Designing a minibinder against TsaE

A phenylalanine sits in a loop at this site on TsaE, the tRNA threonylcarbamoyladenosine biosynthesis protein from Desulfobulbales. Beside it lie a short strand and a stretch that mixes acidic and greasy side chains. Our 91-residue minibinder meets this surface with two strands and a helix. Nothing here comes from experiment: structures and binding effects alike are computed.

The target sequence: MECSSFNIESIDQTTALGRFLGGKAQPGFVYCLDGDLGAGKTTLTQAIAAGLKLDDGNYISSPSFAIMHEYPGEIPLYHMDFYRLHDADDVIALGFDEYFYRQGLTVIEWSKRASEILPEQLLTITITLNHNNSRTLKICATSQYLSLLKDLRAQFSLK

The starting binder: GPDDAATRLEWRAIRLRLAPGAPIIVLFVPLRPSEERLRNPRVRRRFRRARRRGRENLDEIVAHLRAQPLSPAQRALVERFRAEALAILNQ

Each candidate makes its swaps in the running best binder and is compared with it. We begin with the starting design in that role.

1. What happens with D3T, near the binder's N-terminus, and A50H, in its second helix? The candidate ranks far worse. No reliable complex emerges. Binder Asp3 has no lasting contact to lose, while Ala50 lies against target Ala93. A histidine may crowd that close fit, though the swaps are not tested separately.

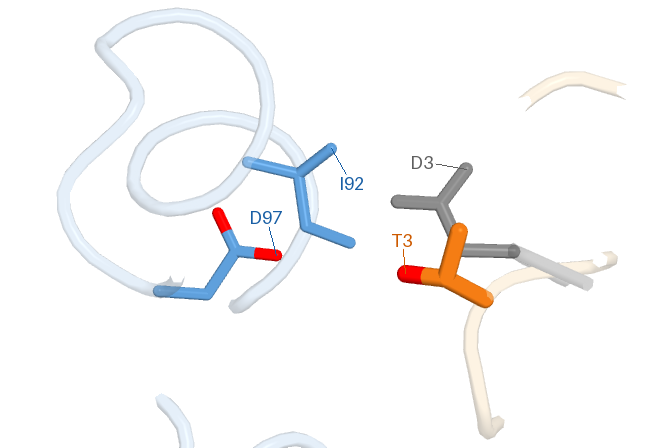
D3T laid onto the starting pose near target Ile92 and Asp97, with the old side chain gray, the new one orange and target residues blue. Each close-up shows one of several predicted models, with close polar atoms joined by dashes; the text counts only contacts that most of the models share.

2. How about P2R at the N-terminus, with V26A in the second strand? This pair underperforms badly in silico. Binder position 2 stays free of the target, and Ala26 keeps valine's backbone hydrogen bond and packing with target Met68. Two salt bridges even appear elsewhere. Alanine offers less greasy surface, but the contacts do not explain so large a drop.

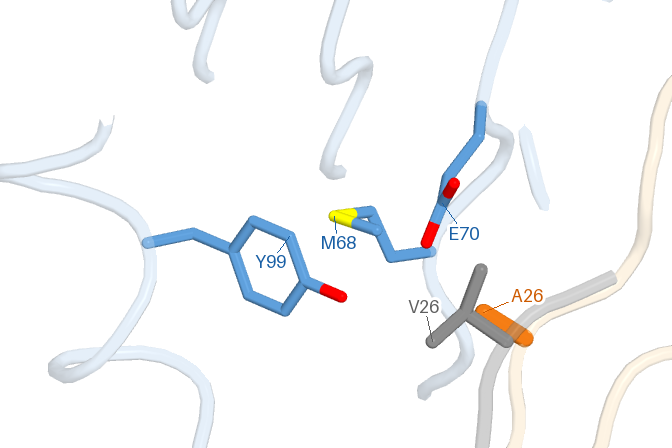
V26A beside target Met68, Glu70 and Tyr99.

3. Can the second strand take F28V while the helix takes R53L? The result is expected to be a much weaker binder. Binder Phe28 spans target Met68, Gly95, Phe96 and Tyr99, whereas valine reaches only Leu94 and Phe96. Leucine at 53 touches target Asp90 but cannot replace arginine's salt bridge to it, or hold its packing on Ala93 and Leu94. Either loss could contribute.

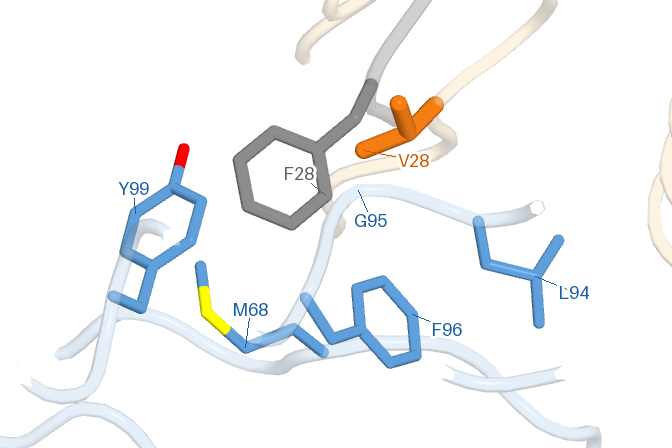
F28V with target Met68, Leu94, Gly95, Phe96 and Tyr99.

4. What do two helix swaps, A50V and N57F, bring? They are predicted to be deleterious. Binder Val50 still rests on target Ala93. Phe57 gives up asparagine's hydrogen bond to the backbone of target Ala66 and lies against Leu85, Asp90 and Leu94. Binder Phe28 also loses target Met68, and Arg49 loses Asp89, suggesting that the added bulk shifts the fit.

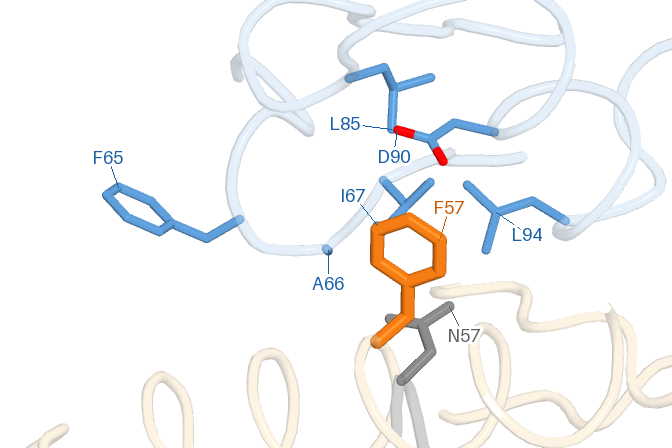
N57F among target Ala66, Leu85, Asp90 and Leu94.

5. And if N57F is paired with V26Y in the strand? The candidate ranks far worse, and its placement on the target is uncertain. Two aromatic rings replace compact side chains that sit against target Met68 and Ala66. Crowding is plausible, but without a trustworthy structure we cannot assign it to either ring.

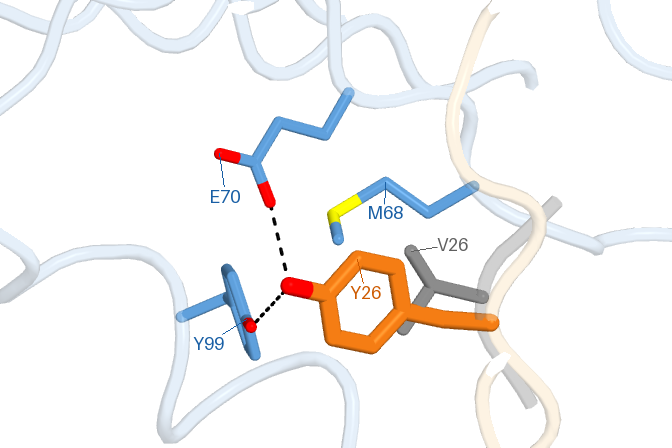
V26Y near target Met68, Glu70 and Tyr99.

6. What follows from replacing two loop prolines, through P2S and P23A? The design underperforms by a wide margin in silico. Binder position 2 remains out of contact, and Ala23 touches target His69 and Tyr71 just as proline does. Farther off, binder Arg49 and Arg53 lose their packing on target Ala93. Proline's rigidity may help position the binder, although the local contacts show no cause.

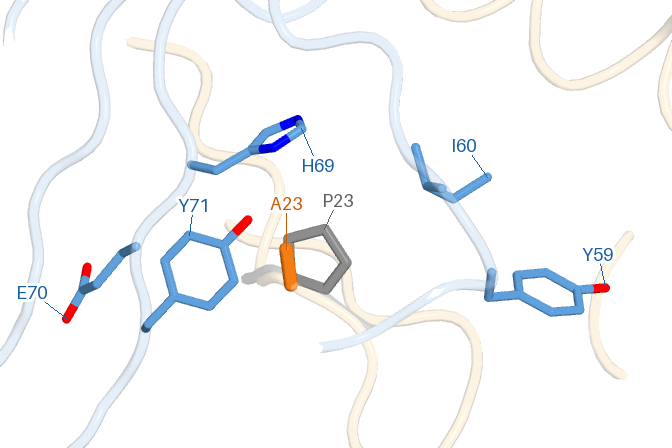
P23A beside target Tyr59, His69 and Tyr71.

7. Suppose the strand gains an arginine and the helix loses one, with V26R and R46V? The predicted effect is strongly deleterious. The binder finds no convincing pose. Its Arg46 only grazes target Ile92, while Val26 lies directly on Met68. A long, charged side chain may suit that greasy neighbor poorly.

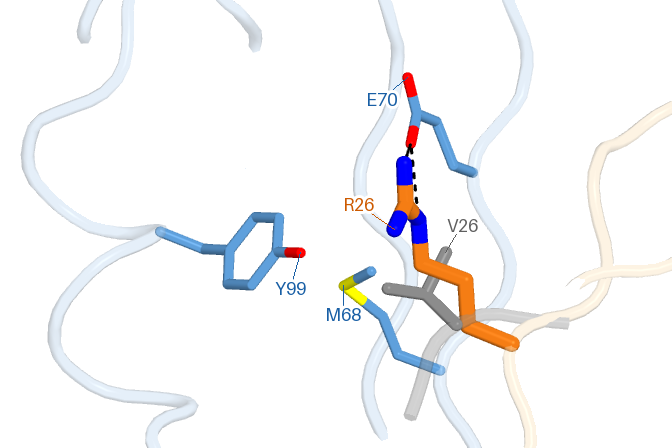
V26R near target Met68, Glu70 and Tyr99.

8. How does the helix respond to R53Y and H64M? This candidate ranks worse. Binder Tyr53 keeps the packing on target Ala93 and Leu94, but offers Asp90 a neutral hydrogen bond in place of a salt bridge. Met64 loses histidine's contact with target Phe65, and binder Ile61 leaves that ring too. Both the lost charge pair and the uncovered ring may cost something.

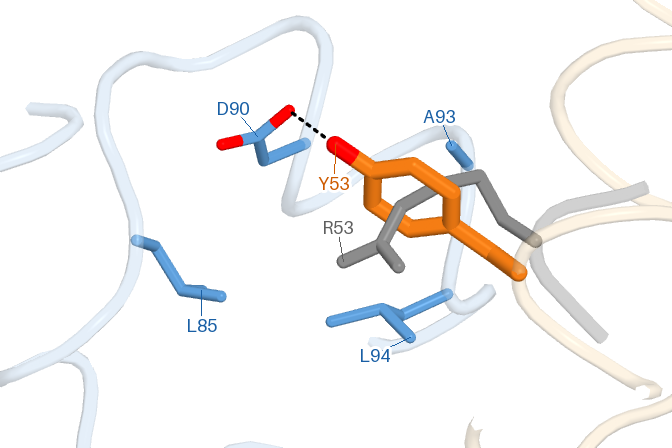
R53Y with target Asp90, Ala93 and Leu94.

9. What of W11F in the first strand, together with N57L in the helix? The pair outperforms the starting design in silico and becomes the running best. Binder Phe11 keeps target Ala93 and Gly95 but lets go of Leu94 and Glu98. Leu57 trades the hydrogen bond to target Ala66 for packing against Ile67, Leu94 and Phe96. Filling that greasy hollow may outweigh the bond, and also the one lost between binder Val26 and target Met68, but the swaps share the credit.

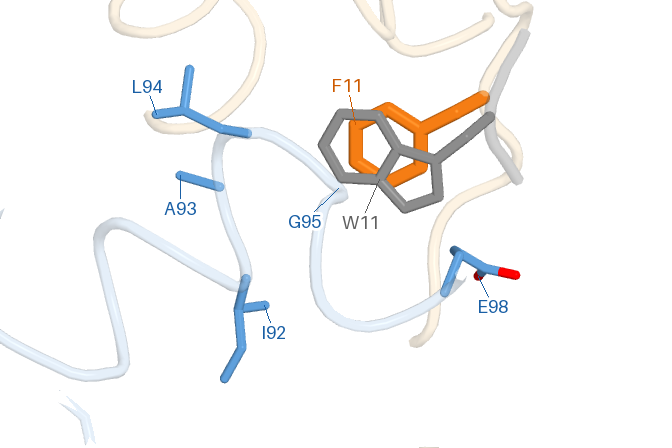
W11F against target Ala93, Leu94, Gly95 and Glu98.

10. With Phe11 and Leu57 now in the binder, where do R15I in the first strand and L57F lead? They lead to a far worse ranking, with no dependable complex. Isoleucine cannot make binder Arg15's salt bridge to target Glu70 or its hydrogen bond to Tyr99. Every candidate carrying Phe57 has also fallen behind, which hints that the ring fits poorly, though it always comes with another swap.

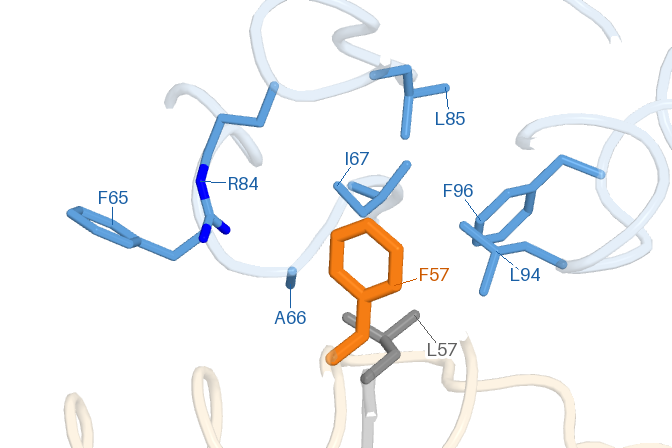
L57F near target Ile67, Leu94 and Phe96.

11. What do serines in both strands do, by way of F11S and I25S? We expect a weaker binder. Its Ser11 hydrogen-bonds to the backbone of target Leu94 but gives up the ring's packing on Ala93 and Gly95. Ser25 merely brushes target Ala66, on which isoleucine rests. Binder Arg49 and Arg53 also slip off target Ala93, so one new bond seems poor payment for the combined loss of packing.

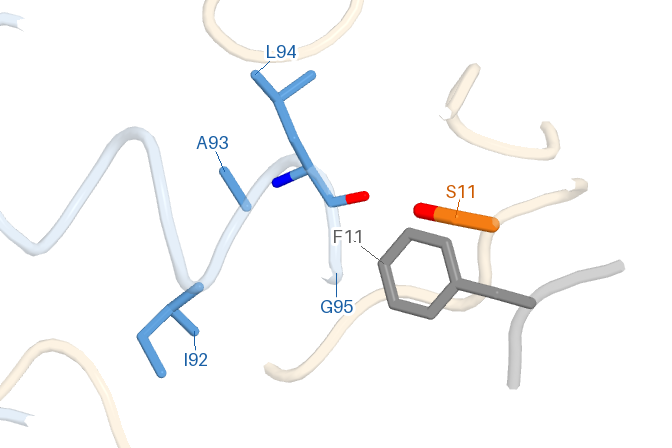
F11S beside target Ala93, Leu94 and Gly95.

12. How does F11Q fare alongside the loop swap A22F? The pair is predicted to be neutral, and the running best stands. Binder Gln11 only skims the target from Ile92 to Gly95, and Phe22 loses alanine's faint touch on target Asn58. Gains elsewhere, including binder Val26 on target Tyr99, may compensate. A ring at 11 appears not to be essential.

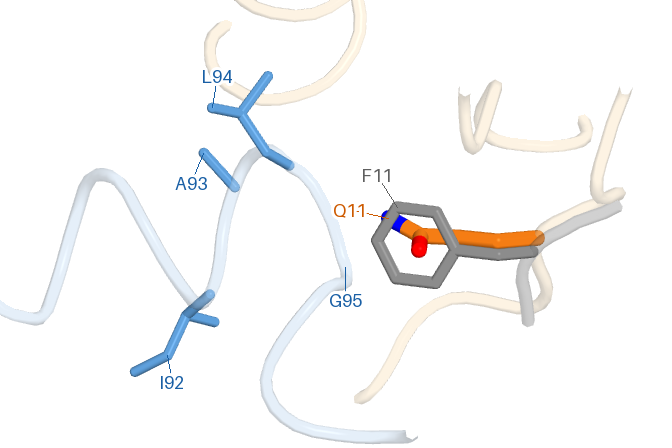
F11Q near target Ile92, Ala93, Leu94 and Gly95.

13. What about tyrosines in the first strand and the loop after it, R15Y and P23Y? The candidate underperforms in silico. Binder Tyr15 hardly reaches target Glu70, so arginine's salt bridge is gone. Tyr23 keeps proline's contacts with target His69 and Tyr71, yet binder Gly21 loses its backbone bond to Tyr59, and Val26 its packing on Met68 and Glu70. The whole strand edge seems to loosen.

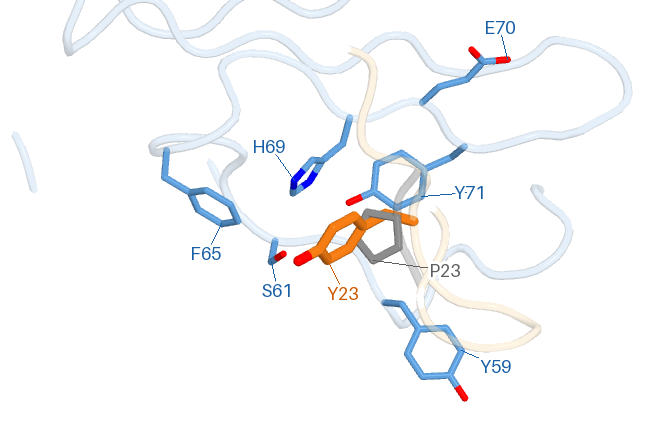
P23Y with target Tyr59, His69 and Tyr71.

14. Do the neighboring strand swaps I25M and V26Y change the picture? The ranking stays about level, so neither is kept. Binder Met25 moves from target Ala66 to Ile67 and His69. Tyr26 regains the backbone bond to target Met68 and hydrogen-bonds to Glu70, while binder Arg15 loses Glu70 and Tyr99. One partner for the glutamate may simply replace another. Tyrosine can evidently fit at 26, so its size alone cannot explain the fifth candidate.

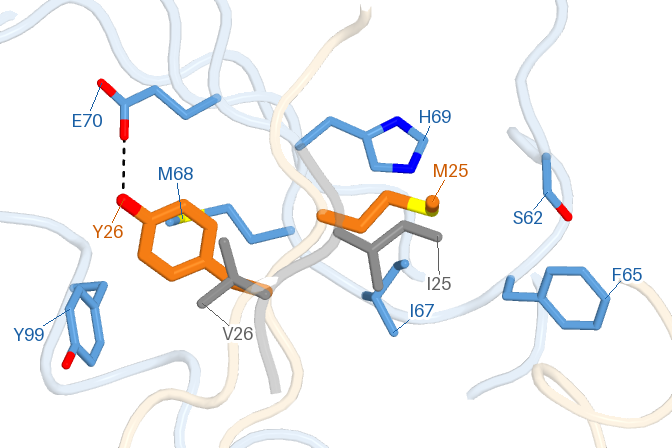
I25M and V26Y along target Ile67, Met68, His69 and Glu70.

15. What comes of F28P at the end of the second strand, with R49K in the helix? This design is expected to be a stronger binder, and it takes over as the running best. Binder Pro28 keeps target Gly95 and Phe96 but loses Tyr99. Lys49 keeps only target Ala93, dropping arginine's salt bridges to Asp87 and Asp90. Binder Phe11 now also reaches target Leu94. Smaller side chains may let the surfaces settle together, but these contacts do not clearly account for the gain.

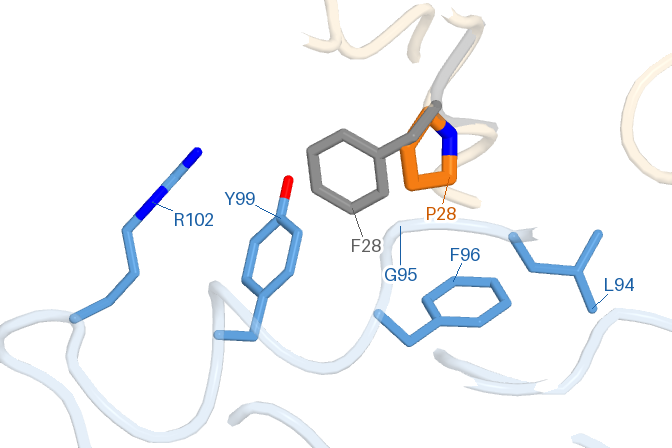
F28P beside target Gly95, Phe96 and Tyr99.

16. Carrying Pro28 and Lys49 forward, what do we get from D3R at the N-terminus and I61W in the helix? We get a design that ranks worse. Binder Arg3 removes a like-charge approach to target Asp97 but makes no lasting contact. Trp61 keeps isoleucine's packing on target Phe65 and Ala66 and adds a hydrogen bond to the Phe65 backbone. However, binder Leu57 loses target Phe96, perhaps because the large ring props the helix away.

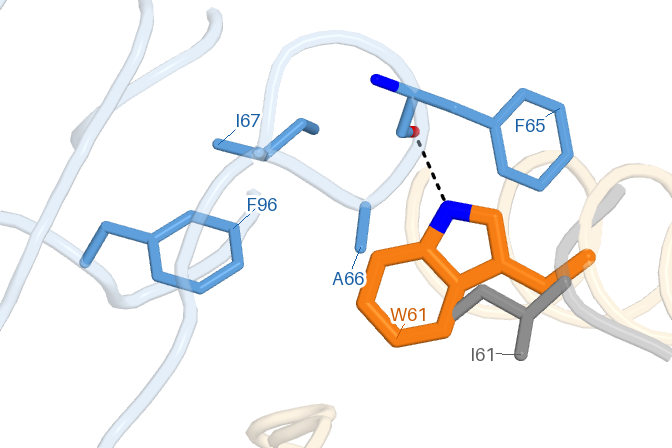
I61W with target Phe65, Ala66 and Phe96.

17. How do P28V in the strand and R53K in the helix compare? Their predicted effect is neutral, and the running best stays. Binder Val28 covers target Gly95 and Phe96 as proline does. Lys53 preserves arginine's salt bridge to target Asp90 and its packing on Ala93 and Leu94. Since valine is tolerated here, the third candidate's drop may owe more to losing the charge at 53, although the backgrounds differ.

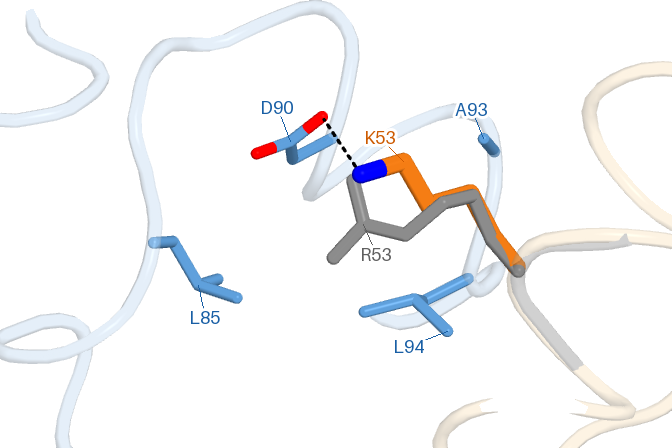
R53K with target Asp90, Ala93 and Leu94.

The best design overall is the fifteenth candidate, carrying W11F, F28P, R49K and N57L. It ranks far better than the start, and its interface is predicted with confidence.

Its sequence: GPDDAATRLEFRAIRLRLAPGAPIIVLPVPLRPSEERLRNPRVRRRFRKARRRGRELLDEIVAHLRAQPLSPAQRALVERFRAEALAILNQ

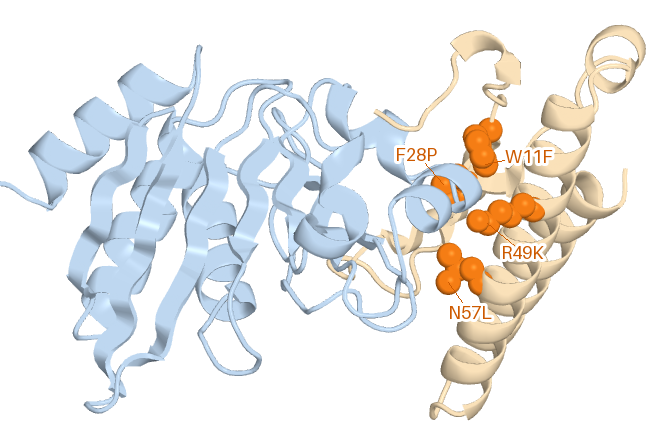
The final complex, with the target pale blue, the binder pale orange and side chains that differ from the start as orange spheres.

So what does this target want? Because swaps come in pairs, each preference is an inference. Along the helix, the predictions favor a leucine at binder position 57, among target Ile67, Leu94 and Phe96, and a long positive side chain at 53, facing Asp90. They favor keeping Ala50 small against target Ala93, with Lys49 alongside, and Ile61, His64 and Leu65 around target Phe65.

Along the strands, they favor backbone pairing of binder Gly21 and Ile24 with target Tyr59 and Glu70, supported by Pro23. Target Glu70 seems to want a polar partner such as binder Arg15. Binder positions 25 and 26 suit substantial, largely hydrophobic side chains, 28 takes a compact proline or valine, and 11 does well with phenylalanine.

The predictions disfavor candidates with bulk at 50, phenylalanine at 57, tryptophan at 61, an uncharged 53, alanine or arginine at 26, serines at 11 and 25, or a replaced Pro23. Throughout, they seem to reward a close fit more than an extra hydrogen bond or salt bridge.